The site on this DUF2835 domain-containing protein from Gammaproteobacteria posed a problem of mixed chemistry. It consisted largely of beta strands, with aromatic side chains and glycines lying among arginines and acidic residues. A binder had to cover the nonpolar surface while giving the charges and backbone groups something in exchange for the water they lost.

The target sequence was: MLNEVRFGLRISAEEYLRYYRGQARDALVTATDGRKVRFPAAALRRHVTREGISGFFVLRYDNRGKFHSLEREA

The starting antibody Fv was: VH: QITLKESGPTLVKPTQTLTLTCTVSGFSLSSKLVNWIRQPPGKALEWLGVITRKGSTFYNAAFMSRLTITKDNSKNQVVLTMNNMDPVDTATYYCARLELLSLGFTFDYWGQGTLVTVSS VL: DIQMTQSPSSLSASVGDRVTITCKASQDIKNLVAWYQQKPGKAPKLLIYDASSRYTGVPDRFSGSGYGTDFTFTISSLQPEDIATYFCQQNKILPYTFGQGTKLEIK

The two are predicted to dock like this:
């Protein structure tokens, strides 16, 4: 059974490049329930556009907290 | 000619369930997102939630236990259901279109709103 | 949740005056702020997004600035039709949150 966390994310193309160049392993986001949630920064790469990263996302992870998927819902 | 219009009851008794319908015209619910936002008298606007094109819902945690948003793309309708209404839920309820402008999610078109009064 | 604290709560000014309204976020929201105008009995209208960008059709007397936590909305020369309540909104973190508004009146 996978656990789900939902959040909105807005990162400019410029900010994403600084983040990437800073070589951060993890991304930190605030979920709709207020909790801070950490996941592999590499998961953001498939969602990058020329405008950066913007959208509503669902993060899925297993009962041990291991990352499964990050999907853009809109 | 983008329009949004809220419809439903204007008076609800405490503990009852509120159902409001947003009917849209001039755009497709398969391409744009409609949110529900309310404004208690004399207070700030409160974002309630949104349903995405894929049917995922994103709710304000303060209302999540009582709130359901559904849609019917073929009827151009987005429906808000809020259980267990209380007098503090008295507010003008708006539906609003969410638009991505550059890097921002902003509400570019709003319905006129409908005042819902919750009282005995 | 991010709190948006707006000041002043009300303001009286004369036609032609420069009007300034401020909004403070409880945490860093970069430039992710919008400003809305709400006339009595009407729904809000979008004026400014991304702190300083004017929405389509918005007169150039309306402007915004700021980054981080402190934001400013300015009407460079107040017109009679600008009687309204003005709100800021952050759109960085869900839930989206709004300032309580500034009611602007003409002397």
């Amino acid at each position: 059974m996978l656990n789900e966390v939902r959040f909105g994310l807005r990162i400019s193309a410029e900010e994403y490049l600084r983040y990437y160049r800073g070589q951060a392993r993890d991304a930190l986001v605030t979920a709709t329930d207020g909790r801070k949630v950490r996941f592999p920064a590499a998961a953001l790469r498939r969602h990058v556009t020329r405008e950066g990263i913007s959208g509503f996302f669902v993060l899925r992870y297993d009962n041990r907290g291991k990352f499964h998927s990050l999907e853009r819902e809109a | 000619q983008i329009t949004l219009k809220e419809s439903g009851p204007t008076l609800v008794k405490p503990t009852q369930t509120l159902t409001l319908t947003c009917t849209v015209s001039g755009f497709s619910l398969s391409s744009k997102l409609v949110n529900w936002i309310r404004q208690p008298p004399g207070k700030a606007l409160e974002w309630l939630g949104v349903i995405t094109r894929k049917g995922s819902t994103f709710y304000n945690a303060a209302f999540m236990s009582r709130l359901t948003i559904t849609k019917d793309n073929s009827k151009n309708q987005v429906v808000l259901t809020m259980n267990n209404m209380d007098p503090v839920d008295t507010a003008t309820y708006y539906c609003a279109r969410l638009e991505l402008l550059s890097l921002g999610f902003t509400f570019d078109y709003w319905g006129q709103g409908t005042l819902v009064t919750v009282s005995s | 949740d991010i709190q948006m604290t707006q000041s002043p709560s009300s303001l009286s000014a004369s036609v032609g005056d420069r009007v300034t309204i401020t909004c403070k976020a409880s945490q860093d929201i970069k430039n992710l702020v919008a400003w809305y105008q709400q006339k009595p009995g009407k729904a809000p209208k979008l004026l400014i997004y991304d702190a300083s960008s004017r929405y389509t059709g918005v007169p150039d007397r309306f402007s915004g600035s700021g980054y981080g936590t402190d934001f400013t909305f300015t009407i460079s020369s107040l017109q009679p039709e600008d009687i309204a309540t003005y709100f800021c909104q952050q759109n960085k973190i869900l839930p989206y949150t709004f300032g309580q508004g500034t009611k602007l009146e003409i002397k």

HC and LC mark the binder's heavy and light chains, each numbered sequentially rather than by an antibody scheme. Every structure and every effect on binding was computed, and none was measured.

In the starting model, target Phe56 was surrounded by HC Leu33, Val50, Phe58, Leu98 and Phe105, together with LC Leu94, while LC Asp50 paired with target Arg10. Each candidate was built from, and compared with, the best design so far, the incumbent.

Mutating LC leucine 32 to valine, in CDR-L1, seemed to help predicted binding, and this candidate became the incumbent. Both side chains lay against target Arg10, but their surroundings changed. LC Lys92 gained a hydrogen bond to the Arg10 backbone and took over the salt bridge to target Glu15 from LC Lys30, while HC Ala61 met target Asp33. The shorter valine may have let the neighbouring loop settle closer.

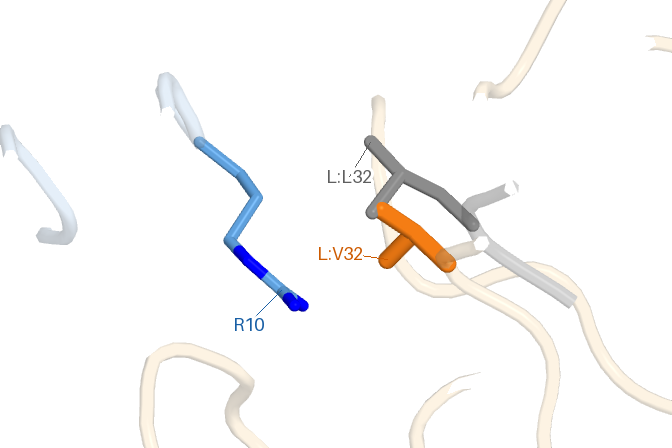
LC leucine 32 to valine beside target Arg10, with the old side chain in gray, the new one in orange and the target in blue. Each close-up shows one of several predicted models, with close polar atoms joined by dashes; the text follows the consensus of the predictions, so the two can differ.

The candidate with HC leucine 33 to phenylalanine was predicted to be far weaker than the incumbent and was dropped. This CDR-H1 leucine had touched target Phe56 and Ala74. The mutant could not be placed reliably on the target, so there were no new contacts to read, but a rigid ring was probably too large for the space.

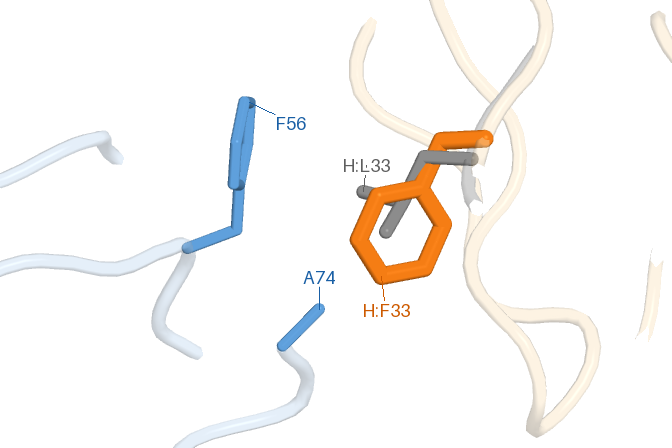
HC leucine 33 to phenylalanine, shown with target Phe56 and Ala74.

With LC lysine 92 changed to tyrosine in CDR-L3, the binder was expected to hold the target about as well, and lysine stayed. Tyrosine only grazed target Arg10, giving up both the hydrogen bond to its backbone and the salt bridge to target Glu15. Those bonds were apparently worth little on balance, as is common where water competes for polar groups.

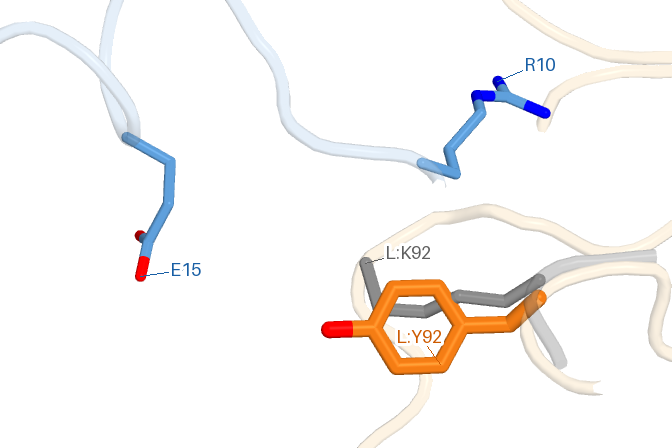
LC lysine 92 to tyrosine near target Arg10 and Glu15.

Changing HC phenylalanine 105 to tyrosine appeared to improve modelled binding and was carried forward. This CDR-H3 ring had rested on target Gly55 and Phe56, and now lay against Phe56 and Ala74. Tyrosine preserved the aromatic contact, and its hydroxyl may have offered a polar partner to the end of the target chain.

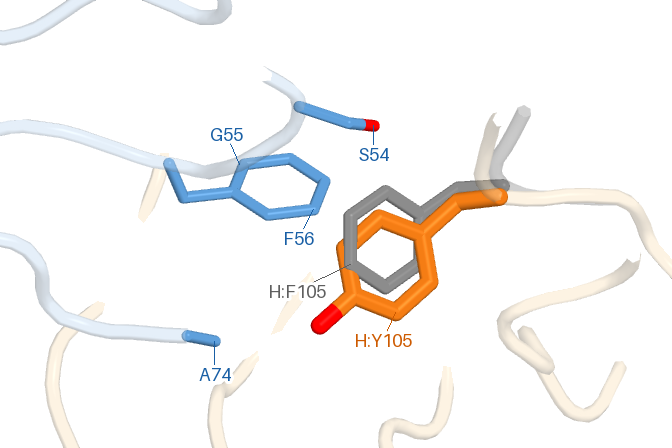
HC phenylalanine 105 to tyrosine, with target Ser54, Gly55, Phe56 and Ala74.

LC lysine 92 to aspartate gave a candidate comparable to the incumbent in predicted binding, and it was not adopted. The lysine's bonds to target Arg10 and Glu15 disappeared, leaving only a glancing contact with Arg10. HC Leu103 also lost its backbone hydrogen bond to that arginine but gained packing on target Ser12, Gly52 and Ser54, perhaps in compensation. Tolerance of a reversed charge again suggested that the lysine was dispensable.

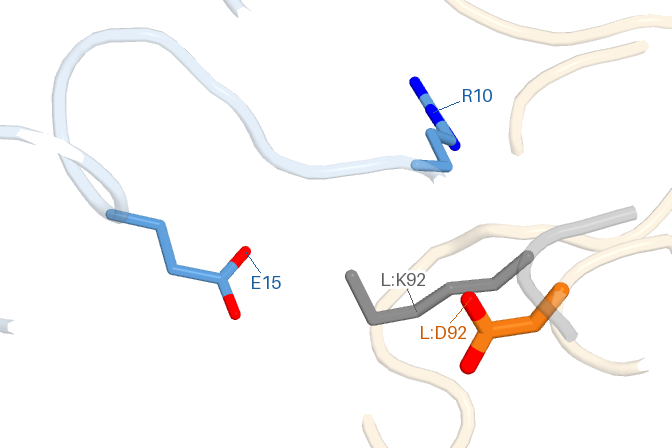
LC lysine 92 to aspartate near target Arg10 and Glu15.

After mutation of HC leucine 33 to isoleucine, computed binding was about the same, so the incumbent stood. Isoleucine kept the contact with target Phe56 but no longer reached target Ala74. Set beside the phenylalanine result, this suggested that modest aliphatic bulk mattered more here than the exact branching.

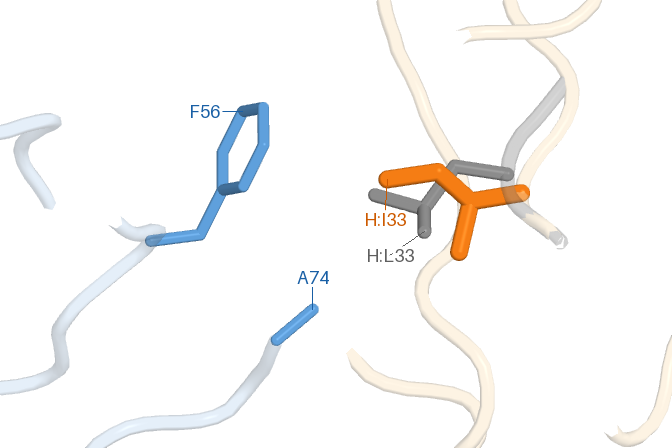
HC leucine 33 to isoleucine, shown with target Phe56 and Ala74.

LC leucine 94 to isoleucine, in CDR-L3, seemed to hurt predicted binding and was set aside. Isoleucine retained the leucine's contacts with target Gly8, Thr32 and Phe56, and added packing on target Phe7 and a main-chain hydrogen bond with Gly8. Elsewhere, LC Lys30 came against target Glu15 but also approached the like charge of target Arg18. That repulsion may have contributed, since the local contacts did not explain the loss.

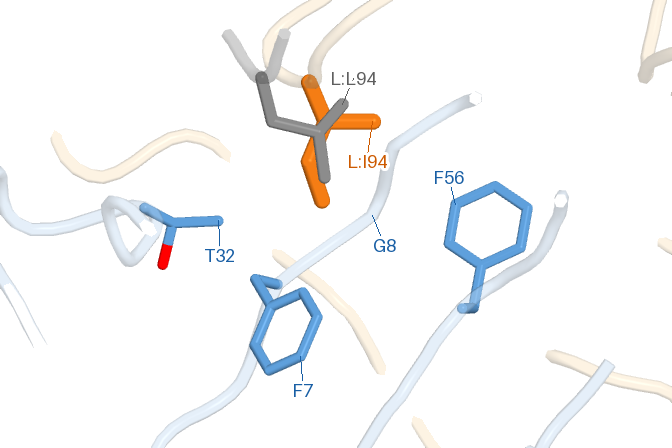
LC leucine 94 to isoleucine among target Phe7, Gly8, Thr32 and Phe56.

The binder carrying HC phenylalanine 58 to tryptophan was a far weaker candidate in the prediction and went no further. From CDR-H2, the phenylalanine had spanned target Arg6, Phe56, Phe57 and Glu73. No trustworthy complex emerged with tryptophan, so it remained an inference that the larger indole could not fit among these residues.

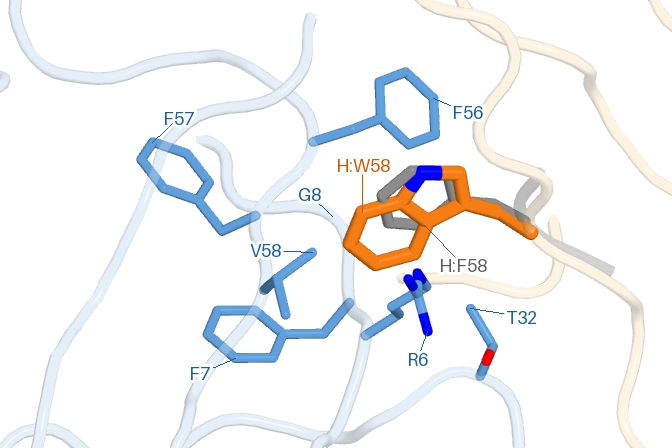
HC phenylalanine 58 to tryptophan, with target residues including Arg6, Thr32, Phe56 and Phe57.

With HC serine 56 changed to tyrosine, the Fv was expected to bind far worse, and serine was retained. This small CDR-H2 residue had hydrogen-bonded to target Arg6 while lying against target Glu73. The mutant's position on the target was uncertain. Tyrosine also had a hydroxyl, but carried it beyond a bulky ring, presumably too far out to serve the same purpose.

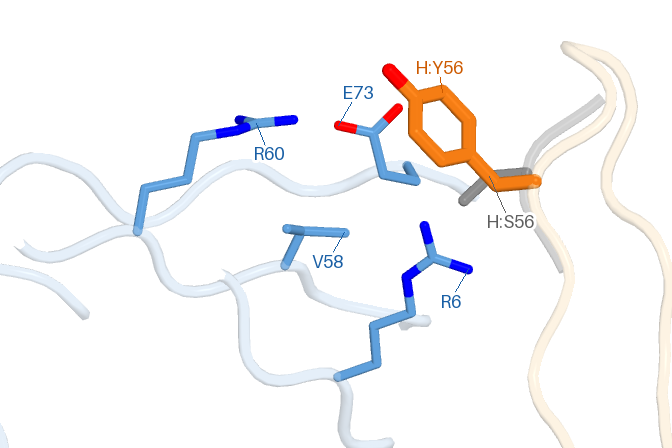
HC serine 56 to tyrosine, with target Arg6, Val58, Arg60 and Glu73.

HC arginine 53 to proline and LC asparagine 91 to glutamate, made together, appeared to help computed binding, and both entered the incumbent. In CDR-H2, proline largely withdrew from target Ala74, which the arginine had touched, and nearby HC Ser56 gained a hydrogen bond to target Glu73. In CDR-L3, glutamate formed a salt bridge with target Arg10, which asparagine had scarcely reached. A stiffer loop and better charge pairing were both plausible causes, but neither mutation was tested alone.

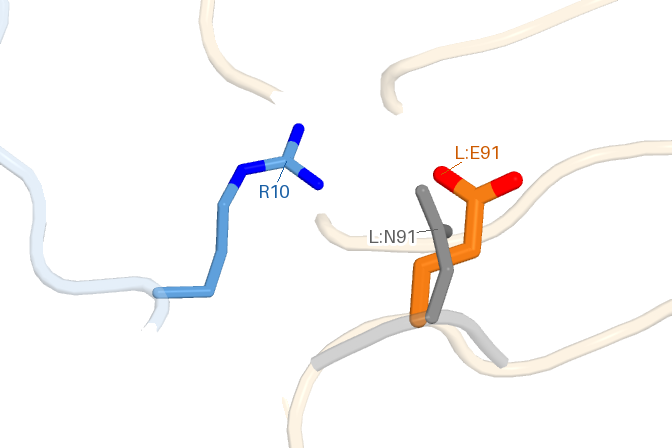
LC asparagine 91 to glutamate beside target Arg10.

HC phenylalanine 58 to leucine produced a candidate with much weaker predicted binding than the incumbent, and it was discarded. Leucine still met target Arg6, Phe7, Thr32 and Phe56 but lost Phe57 and Glu73. Among other shifts, HC Val50 left target Phe56, LC Leu94 left target Gly8, and the HC Thr57 backbone lost its hydrogen bond to target Arg6. As tryptophan had also fared badly, the site seemed to need the size and flatness of a phenyl ring.

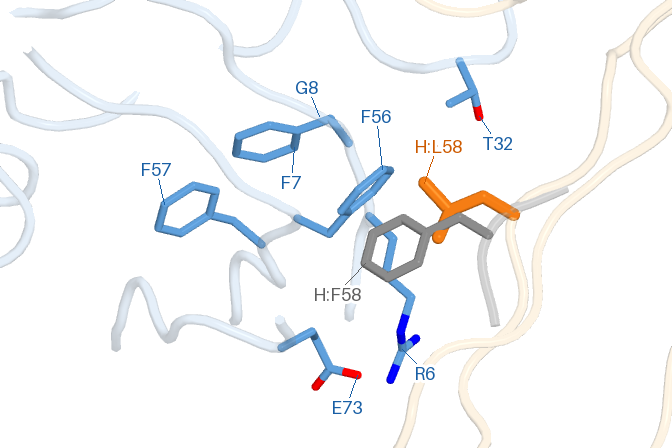
HC phenylalanine 58 to leucine, with target residues including Arg6, Phe56, Phe57 and Glu73.

Once LC leucine 94 was changed to methionine, the modelled binder held the target less well, so leucine remained. Methionine kept the contacts with target Thr32 and Phe56 but lost that with Gly8. Isoleucine had reached the glycine and still done worse, so the common factor was probably a departure from leucine's particular shape.

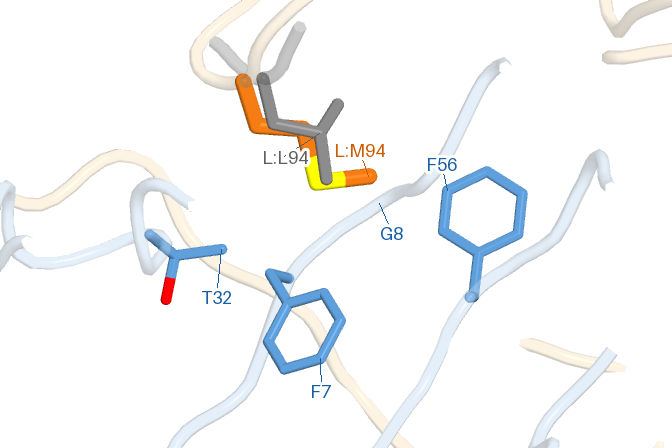
LC leucine 94 to methionine among target Phe7, Gly8, Thr32 and Phe56.

Mutating HC glycine 104 to alanine seemed to strengthen predicted binding and gave a new incumbent. Glycine had only brushed target Arg10 and Ser54, and alanine brushed Arg10 alone. Its neighbour HC Leu103, however, gained packing on target Arg10, Gly52 and Ile53, while HC Tyr105 lost its packing on target Ala74. The methyl group may have acted indirectly, restricting the CDR-H3 backbone to a shape that seated the leucine better.

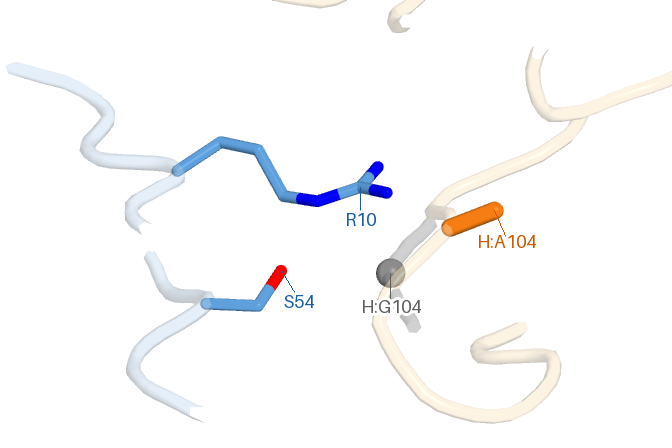
HC glycine 104 to alanine near target Arg10 and Ser54.

The candidate bearing HC leucine 103 to serine was computed to bind more weakly than the incumbent and was not kept. Serine preserved the backbone hydrogen bonds to target Arg10 and Ser54 and added a side-chain bond to Arg10, but lost the leucine's packing on Arg10 and along target Glu51 to Ser54. HC Tyr105 also lost contact with target Ser54 and Gly55, as well as a hydrogen bond to the target Ala74 backbone. The new polar bond apparently could not repay the missing nonpolar cover.

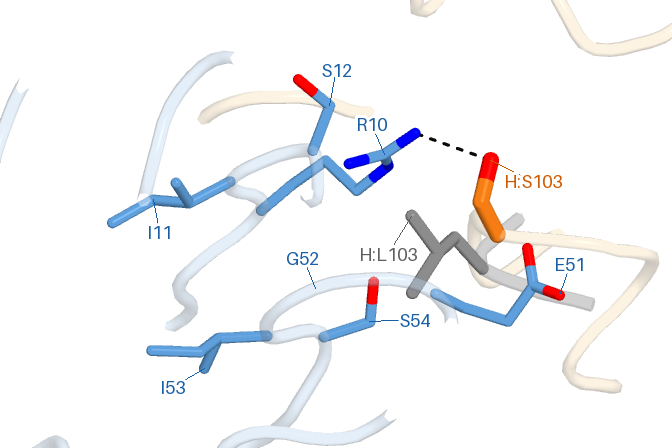
HC leucine 103 to serine, with target Arg10 to Ser12 and Glu51 to Ser54.

With HC threonine 57 changed to serine, the binder was predicted to bind much as before, and threonine stayed. Both residues hydrogen-bonded to target Arg6 through their own backbone, which probably explained why the methyl group mattered little. Elsewhere, HC Met64 gained contact with target Thr32, and HC Ser56 lost its hydrogen bond to target Glu73.

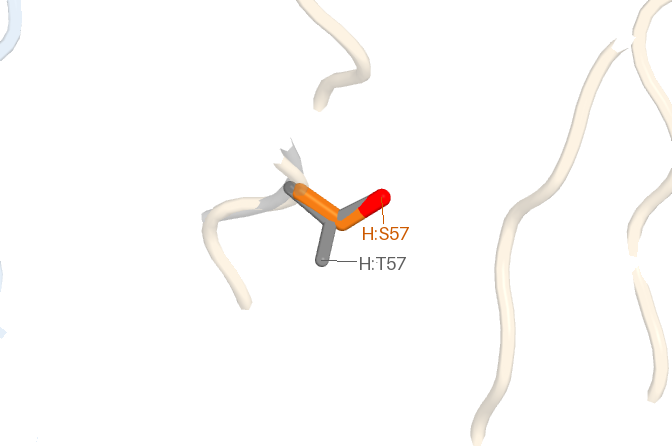
HC threonine 57 to serine, with no target residue close enough to be drawn.

The best design overall therefore carried LC Val32 and Glu91 with HC Pro53, Ala104 and Tyr105. Its interface was modelled with confidence, and its predicted binding was far better than that of the start.

Its sequence was: VH: QITLKESGPTLVKPTQTLTLTCTVSGFSLSSKLVNWIRQPPGKALEWLGVITPKGSTFYNAAFMSRLTITKDNSKNQVVLTMNNMDPVDTATYYCARLELLSLAYTFDYWGQGTLVTVSS VL: DIQMTQSPSSLSASVGDRVTITCKASQDIKNVVAWYQQKPGKAPKLLIYDASSRYTGVPDRFSGSGYGTDFTFTISSLQPEDIATYFCQQEKILPYTFGQGTKLEIK

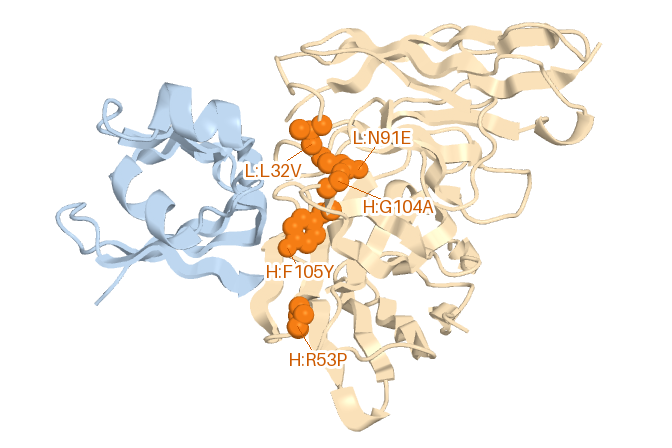
The whole final complex, with the target in pale blue, the binder in pale orange and the side chains that differ from the start as orange spheres.

The predictions favored a closely fitted nonpolar collar around target Phe56, including HC Val50 and Leu98. Within it they preferred phenylalanine at HC 58, tyrosine at HC 105, leucine at LC 94, and leucine or isoleucine at HC 33. Alongside it they favored HC Leu103 covering target Arg10 and Glu51 to Ser54, supported by alanine at HC 104, and a small polar residue at HC 56 facing target Arg6 and Glu73.

Around target Arg10, the preferred design had a compact valine at LC 32 and the unvaried LC Asp50 as a charge partner. The case for LC Glu91 was less certain, because it arrived with HC Pro53 and its salt bridge was not among the final contacts. LC 92 and HC 57 tolerated the substitutions tried. The changes to avoid, on these predictions, were larger aromatic side chains at HC 33, 56 or 58, loss of the ring at HC 58, a reshaped side chain at LC 94, and a small polar residue in place of the leucine at HC 103.